Our target was an archaeal nitroreductase domain-containing protein, with this sequence: MRLQTAIDNRHSIREFEKRKVPKSVLKKLVNNAAKAPSASNAQPWRFYVISSSKKRDQIAAWTNETFKKIIKDKSPKKSNMKTKEIQRIAEKFYDNLGDAPNIILVYRKKERNEESYIRPNDISSVSAAVQNLILSAVEEKLGTCWVGTLKGSEKNLAKLLDIPSSHEIIASIIIGYPKKGSKVLLRKKKKLNEVLKFI

The starting design was a minibinder of 77 residues: GEFDLEKALDDVLELAKPLSQFPEVTEEDVVEYGLEVVEDRFLDHMKDSGGDPEAFFEEREDEFREAVREVVDDVYQ

The site on the target offered hydrophobic helical surfaces, formed by F67, I70, I71, I86, I89, A90, F93 and Y94. A mostly polar stretch ran from K74 to T83, and loops supplied R14, L185 and R187. The binder met this site with its first two helices and the loop between them.

Every structure and binding effect here was computed, not measured. Each candidate was made from the best design so far, which I'll call the template, and compared with it.

We began with V30M, in the binder's second helix, and computed binding went up. Neither valine nor methionine kept a steady contact with the target. Elsewhere, binder L19 gained target F67, while binder V25 and D29 lost target I89 and I86, respectively. The effect may have been indirect, as these contacts did not clearly explain it. M30 joined the template.

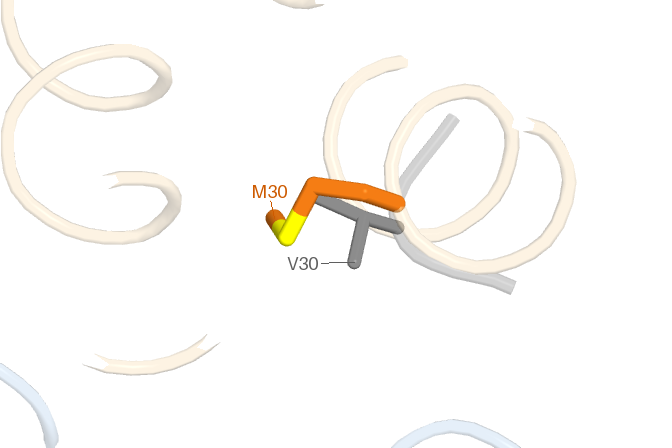
V30M, with no target residue near enough to draw; close-ups show old side chains in gray, new ones in orange and target residues in blue. Dashes in these pictures mark polar contacts in a single prediction; the discussion ignores those that don't recur across predictions.

E14D, in the first helix, left computed binding about the same. The shorter acid still lay against target K74 and formed a salt bridge with it, although binder P18 lost target Y94. The template kept E14.

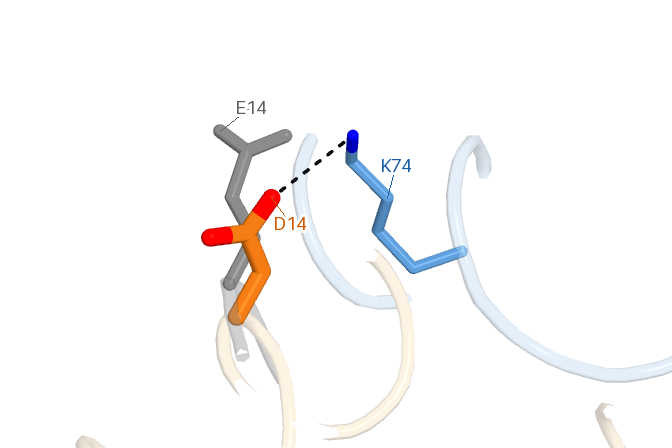
E14D beside target K74.

The next candidate combined E24T in the loop with Y33F and E36L in the second helix, and computed binding went down sharply. Without the tyrosine hydroxyl, F33 kept its packing but lost the hydrogen bonds to target S75 and Q87. L36 rested on target P76 but could not replace glutamate's hydrogen bonds to N80 and T83. T24 only grazed the target, where glutamate had lain against I89 and L185. The lost hydrogen bonds were a plausible cause, though no change was isolated.

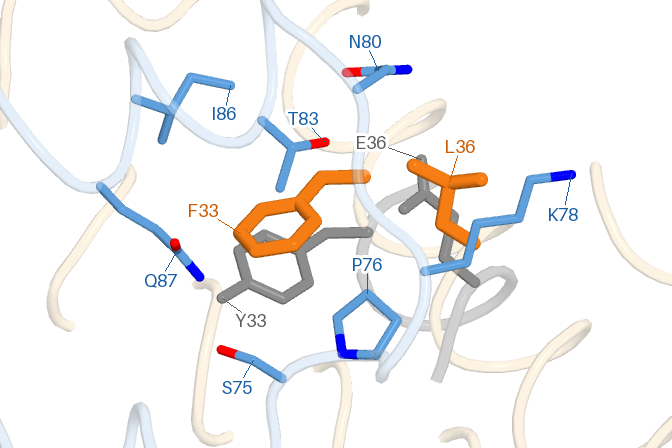
Y33F and E36L among target S75, P76, K78, N80, T83, I86 and Q87.

With V25L in the loop and Y33W and D40I in the second helix, computed binding also went far down. L25 kept valine's contact with target I86. The bulkier W33 reached target I71, P76 and the K74 backbone, but gave up I86 and the hydrogen bonds to S75 and Q87. I40 lost aspartate's hold on target P76 and K77, and binder D11 lost its salt bridge to target K74. The new contacts apparently could not make up for the old.

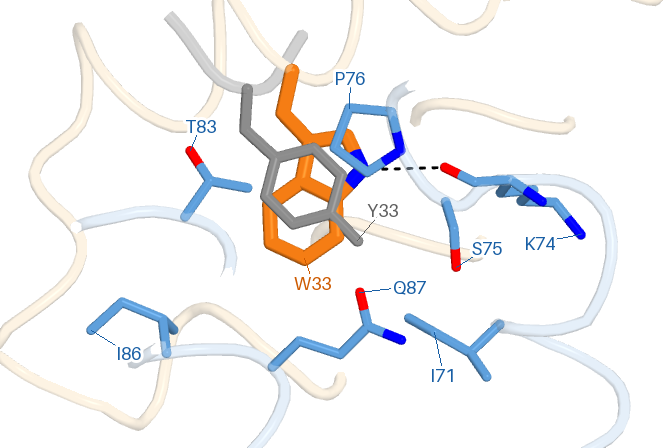
Y33W with target I71, K74, S75, P76, T83, I86 and Q87.

S20P, late in the first helix, sent computed binding steeply down. The serine's backbone had hydrogen-bonded to target R187, whereas the proline variant could not be placed reliably on the target. Proline lacks an amide hydrogen and restricts the backbone, so it may have distorted this turn of helix.

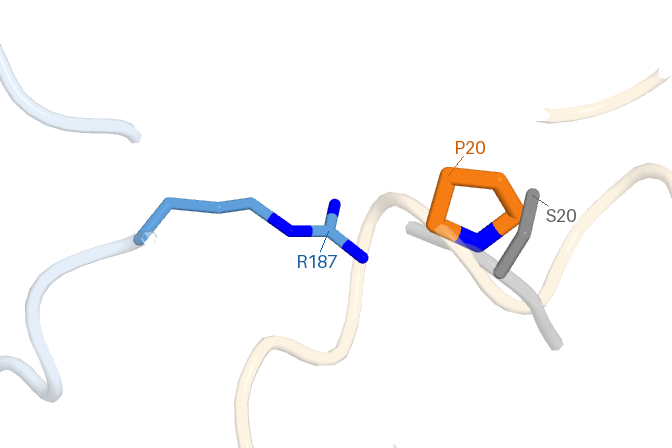
S20P near target R187, with the variant laid onto the template's pose.

Then came Q21E, F22P and E24D, where the first helix ran into the loop. Computed binding went down a long way. E21 and D24 formed salt bridges with target R14 and K183, respectively, although position 21 lost its backbone bond to R187. F22 had spanned target R14, I89, A90, F93 and Y94, while proline reached only I89 and A90. Losing that broad aromatic surface may have outweighed the new charge pairs.

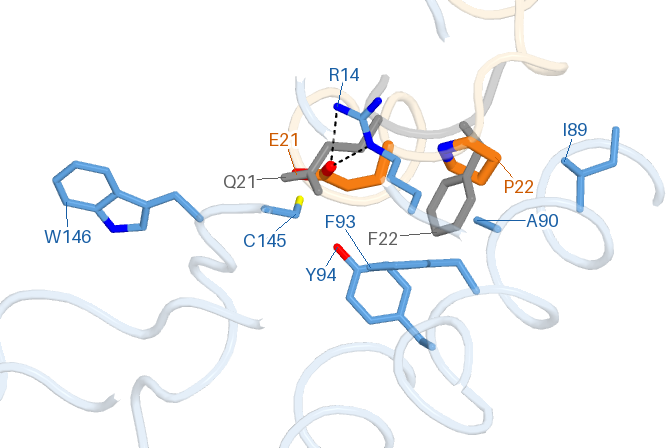
F22P and Q21E with target R14, I89, A90, F93, Y94, C145 and W146, the old binder laid onto the new pose.

For P23L in the loop, D40P in the second helix and Y76F in the third, computed binding went down heavily. L23 kept target L185 but traded R187 for K183. P40 lost the hydrogen bond to the target's K77 backbone and only brushed P76, while binder residue 76 stayed at the fringe of target R187. Removing a loop proline or putting one in a helix could each have disturbed the backbone. The template still carried only V30M.

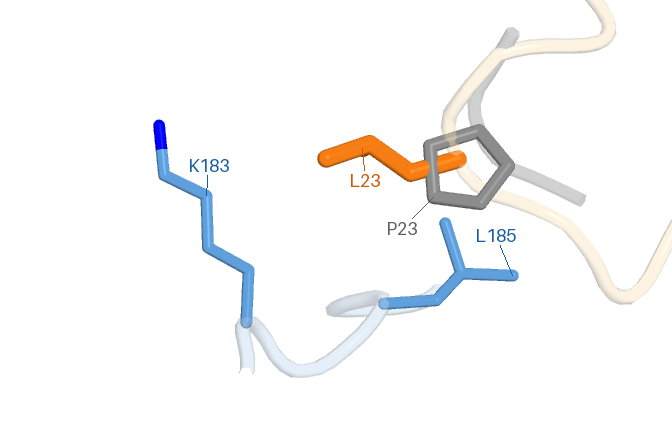
P23L with target K183 and L185, the old binder laid onto the new pose.

E14V, P18I and L19I came together in the first helix, and computed binding went up. V14 still touched target K74, without the salt bridge. I18 lay against target F67 and I70, whereas proline had touched Y94, and I19 kept I86 but lost F67. Binder L15 lost target I70 and I71, while binder E36 and V37 gained target S79 and P76, respectively. Isoleucine at 18 plausibly suited both the hydrophobic patch and the helix, but the credit belonged to the set. All three entered the template.

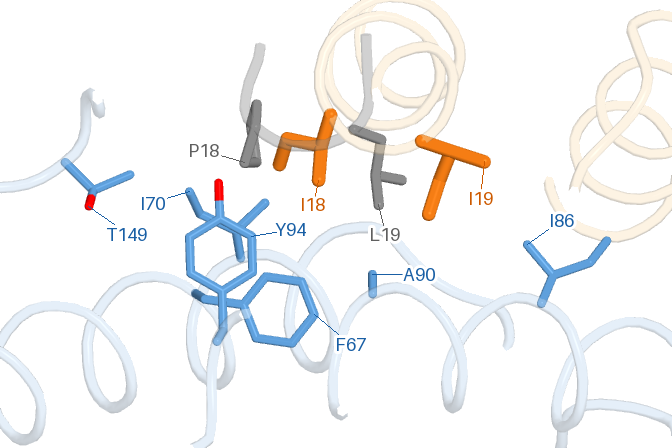
P18I and L19I among target F67, I70, I86, A90, Y94 and T149.

On this new template, the reversal I19L, with E24L in the loop and D29E in the second helix, brought computed binding down. The positions kept their respective target partners, I86, I89 and K82, salt bridge included, so the contacts did not explain the drop.

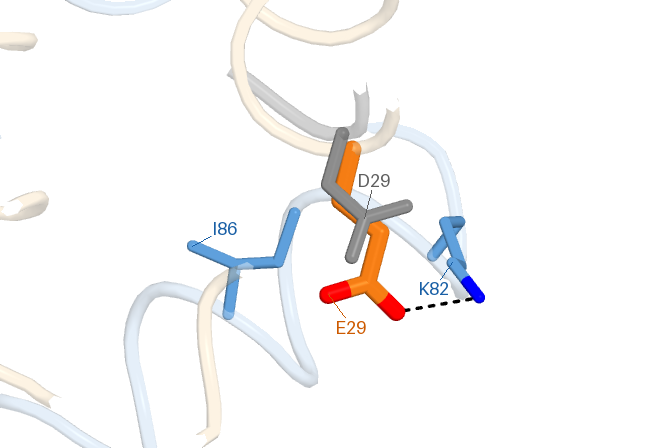
D29E beside target K82 and I86.

Another candidate spread L15R, P23M and Y33Q across the first helix, loop and second helix, and computed binding went down markedly. R15 added a hydrogen bond to target S75. M23 moved from target L185 to I86 and I89, while binder F22 and E24 lost I89. Q33, though polar, did not reproduce tyrosine's hydrogen bonds to target S75 and Q87. Its shorter reach, or crowding by the methionine, may have contributed.

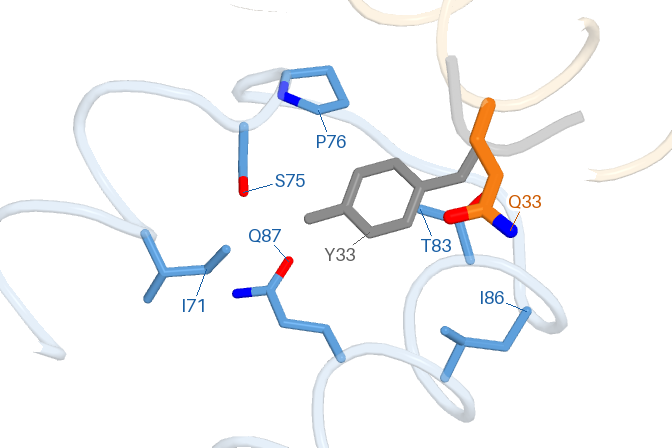
Y33Q with target I71, S75, P76, T83, I86 and Q87.

When the loop changes F22L and E24K accompanied V37S in the second helix, computed binding went far down. L22 held target I89, A90 and F93 but lost R14 and Y94. K24 scarcely reached target I89 and brought positive charge to an already basic site. Either might have outweighed the new hydrogen bond from S37 to the target's K74 backbone.

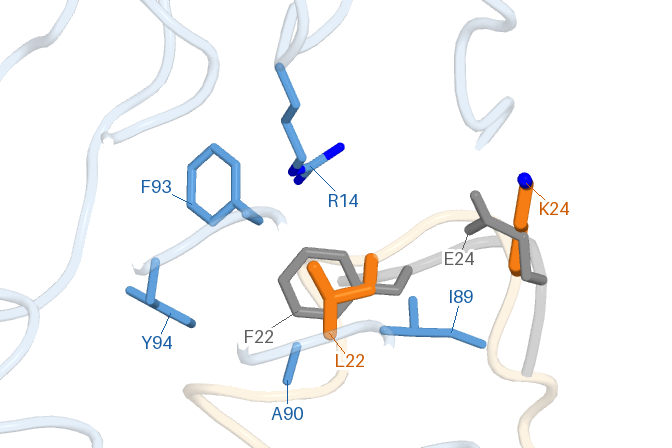
F22L and E24K with target R14, I89, A90, F93 and Y94.

D29N alone, in the second helix, made little difference to computed binding. The neutral amide lost the salt bridge to target K82 and merely skimmed I86, suggesting that this charge pair contributed little. D29 stayed in the template.

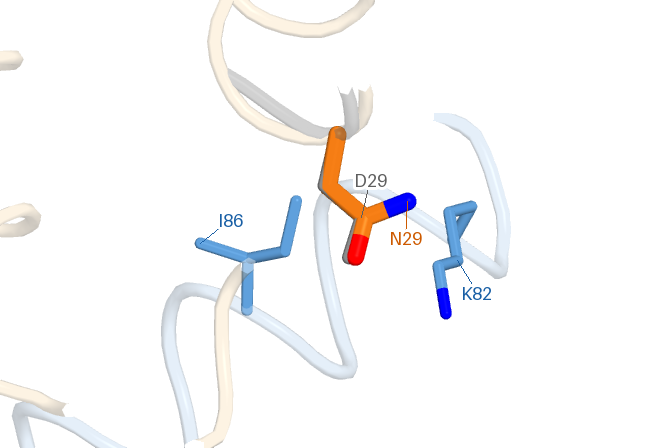
D29N near target K82 and I86.

With Q21E by itself, computed binding held about level, and the change was not kept. This first-helix residue retained its backbone hydrogen bond to target R14 and added a salt bridge there. That pointed to F22P or E24D in the earlier combination's decline, although the template had since changed.

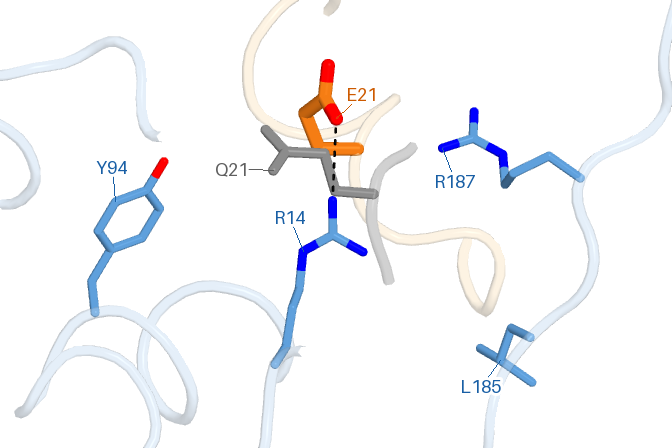
Q21E among target R14, Y94, L185 and R187.

E61K reversed a charge in the third helix, and computed binding hardly moved. Neither side chain made lasting contact with the target, which probably explained the indifference. The template stood.

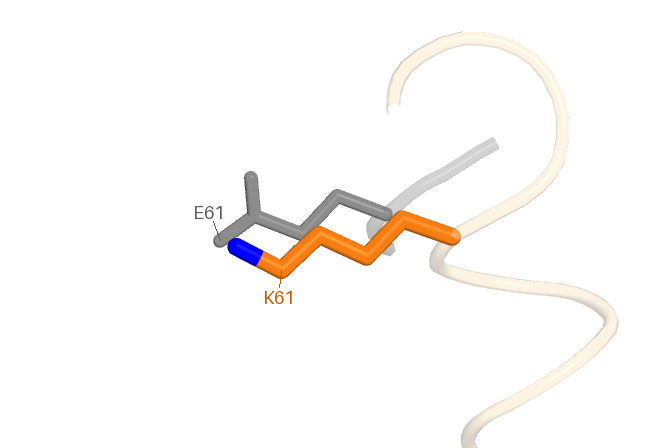
E61K, with no target residue close enough to show.

After E36N, in the second helix, computed binding was again essentially unchanged. Asparagine let go of target S79 but preserved the hydrogen bonds to N80 and T83, which leucine had lost. Hydrogen bonding therefore seemed more relevant here than charge. The template retained E36.

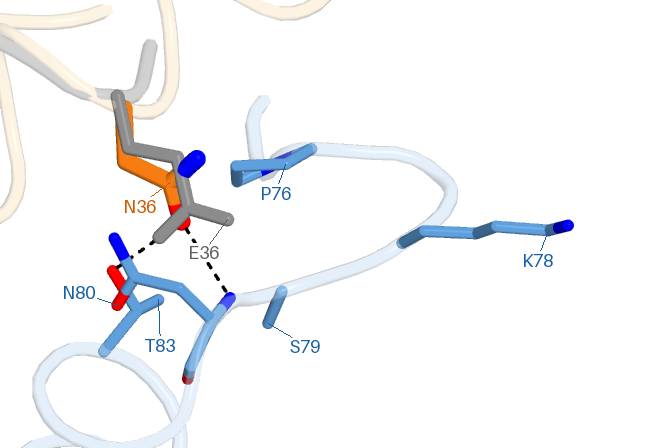
E36N with target P76, K78, S79, N80 and T83.

The best design overall thus carried V30M, E14V, P18I and L19I. Its computed binding was far above that of the start, and its interface was predicted with confidence. Its sequence was: GEFDLEKALDDVLVLAKIISQFPEVTEEDMVEYGLEVVEDRFLDHMKDSGGDPEAFFEEREDEFREAVREVVDDVYQ

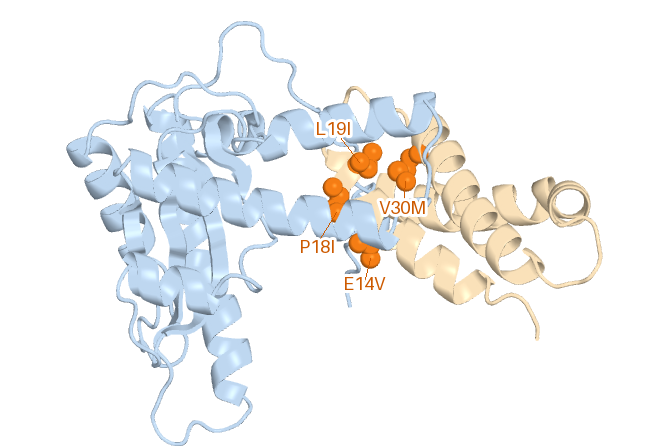
The final complex, with the target pale blue, the binder pale orange and the side chains changed by E14V, P18I, L19I and V30M as orange spheres.

So what did this target want from a binder? The predictions favored hydrophobic side chains against its helices: I18 on target F67 and I70, introduced together with V14 and I19, and an aromatic F22 reaching from target I89 and A90 to R14, F93 and Y94. Along the polar stretch, they favored tyrosine at binder position 33 for target S75 and Q87, an acid or amide at 36 for target N80 and T83, and aspartate at 40 for the target's K77 backbone. Methionine at binder position 30 helped without steady contact, while salt bridges from positions 21 and 29 appeared optional.

The clearest thing to avoid in the binder was proline at 20. The predictions also leaned against shrinking F22, replacing P23, E24 or Y33, and removing the polar groups at 36 and 40, though those changes were only ever seen in combination.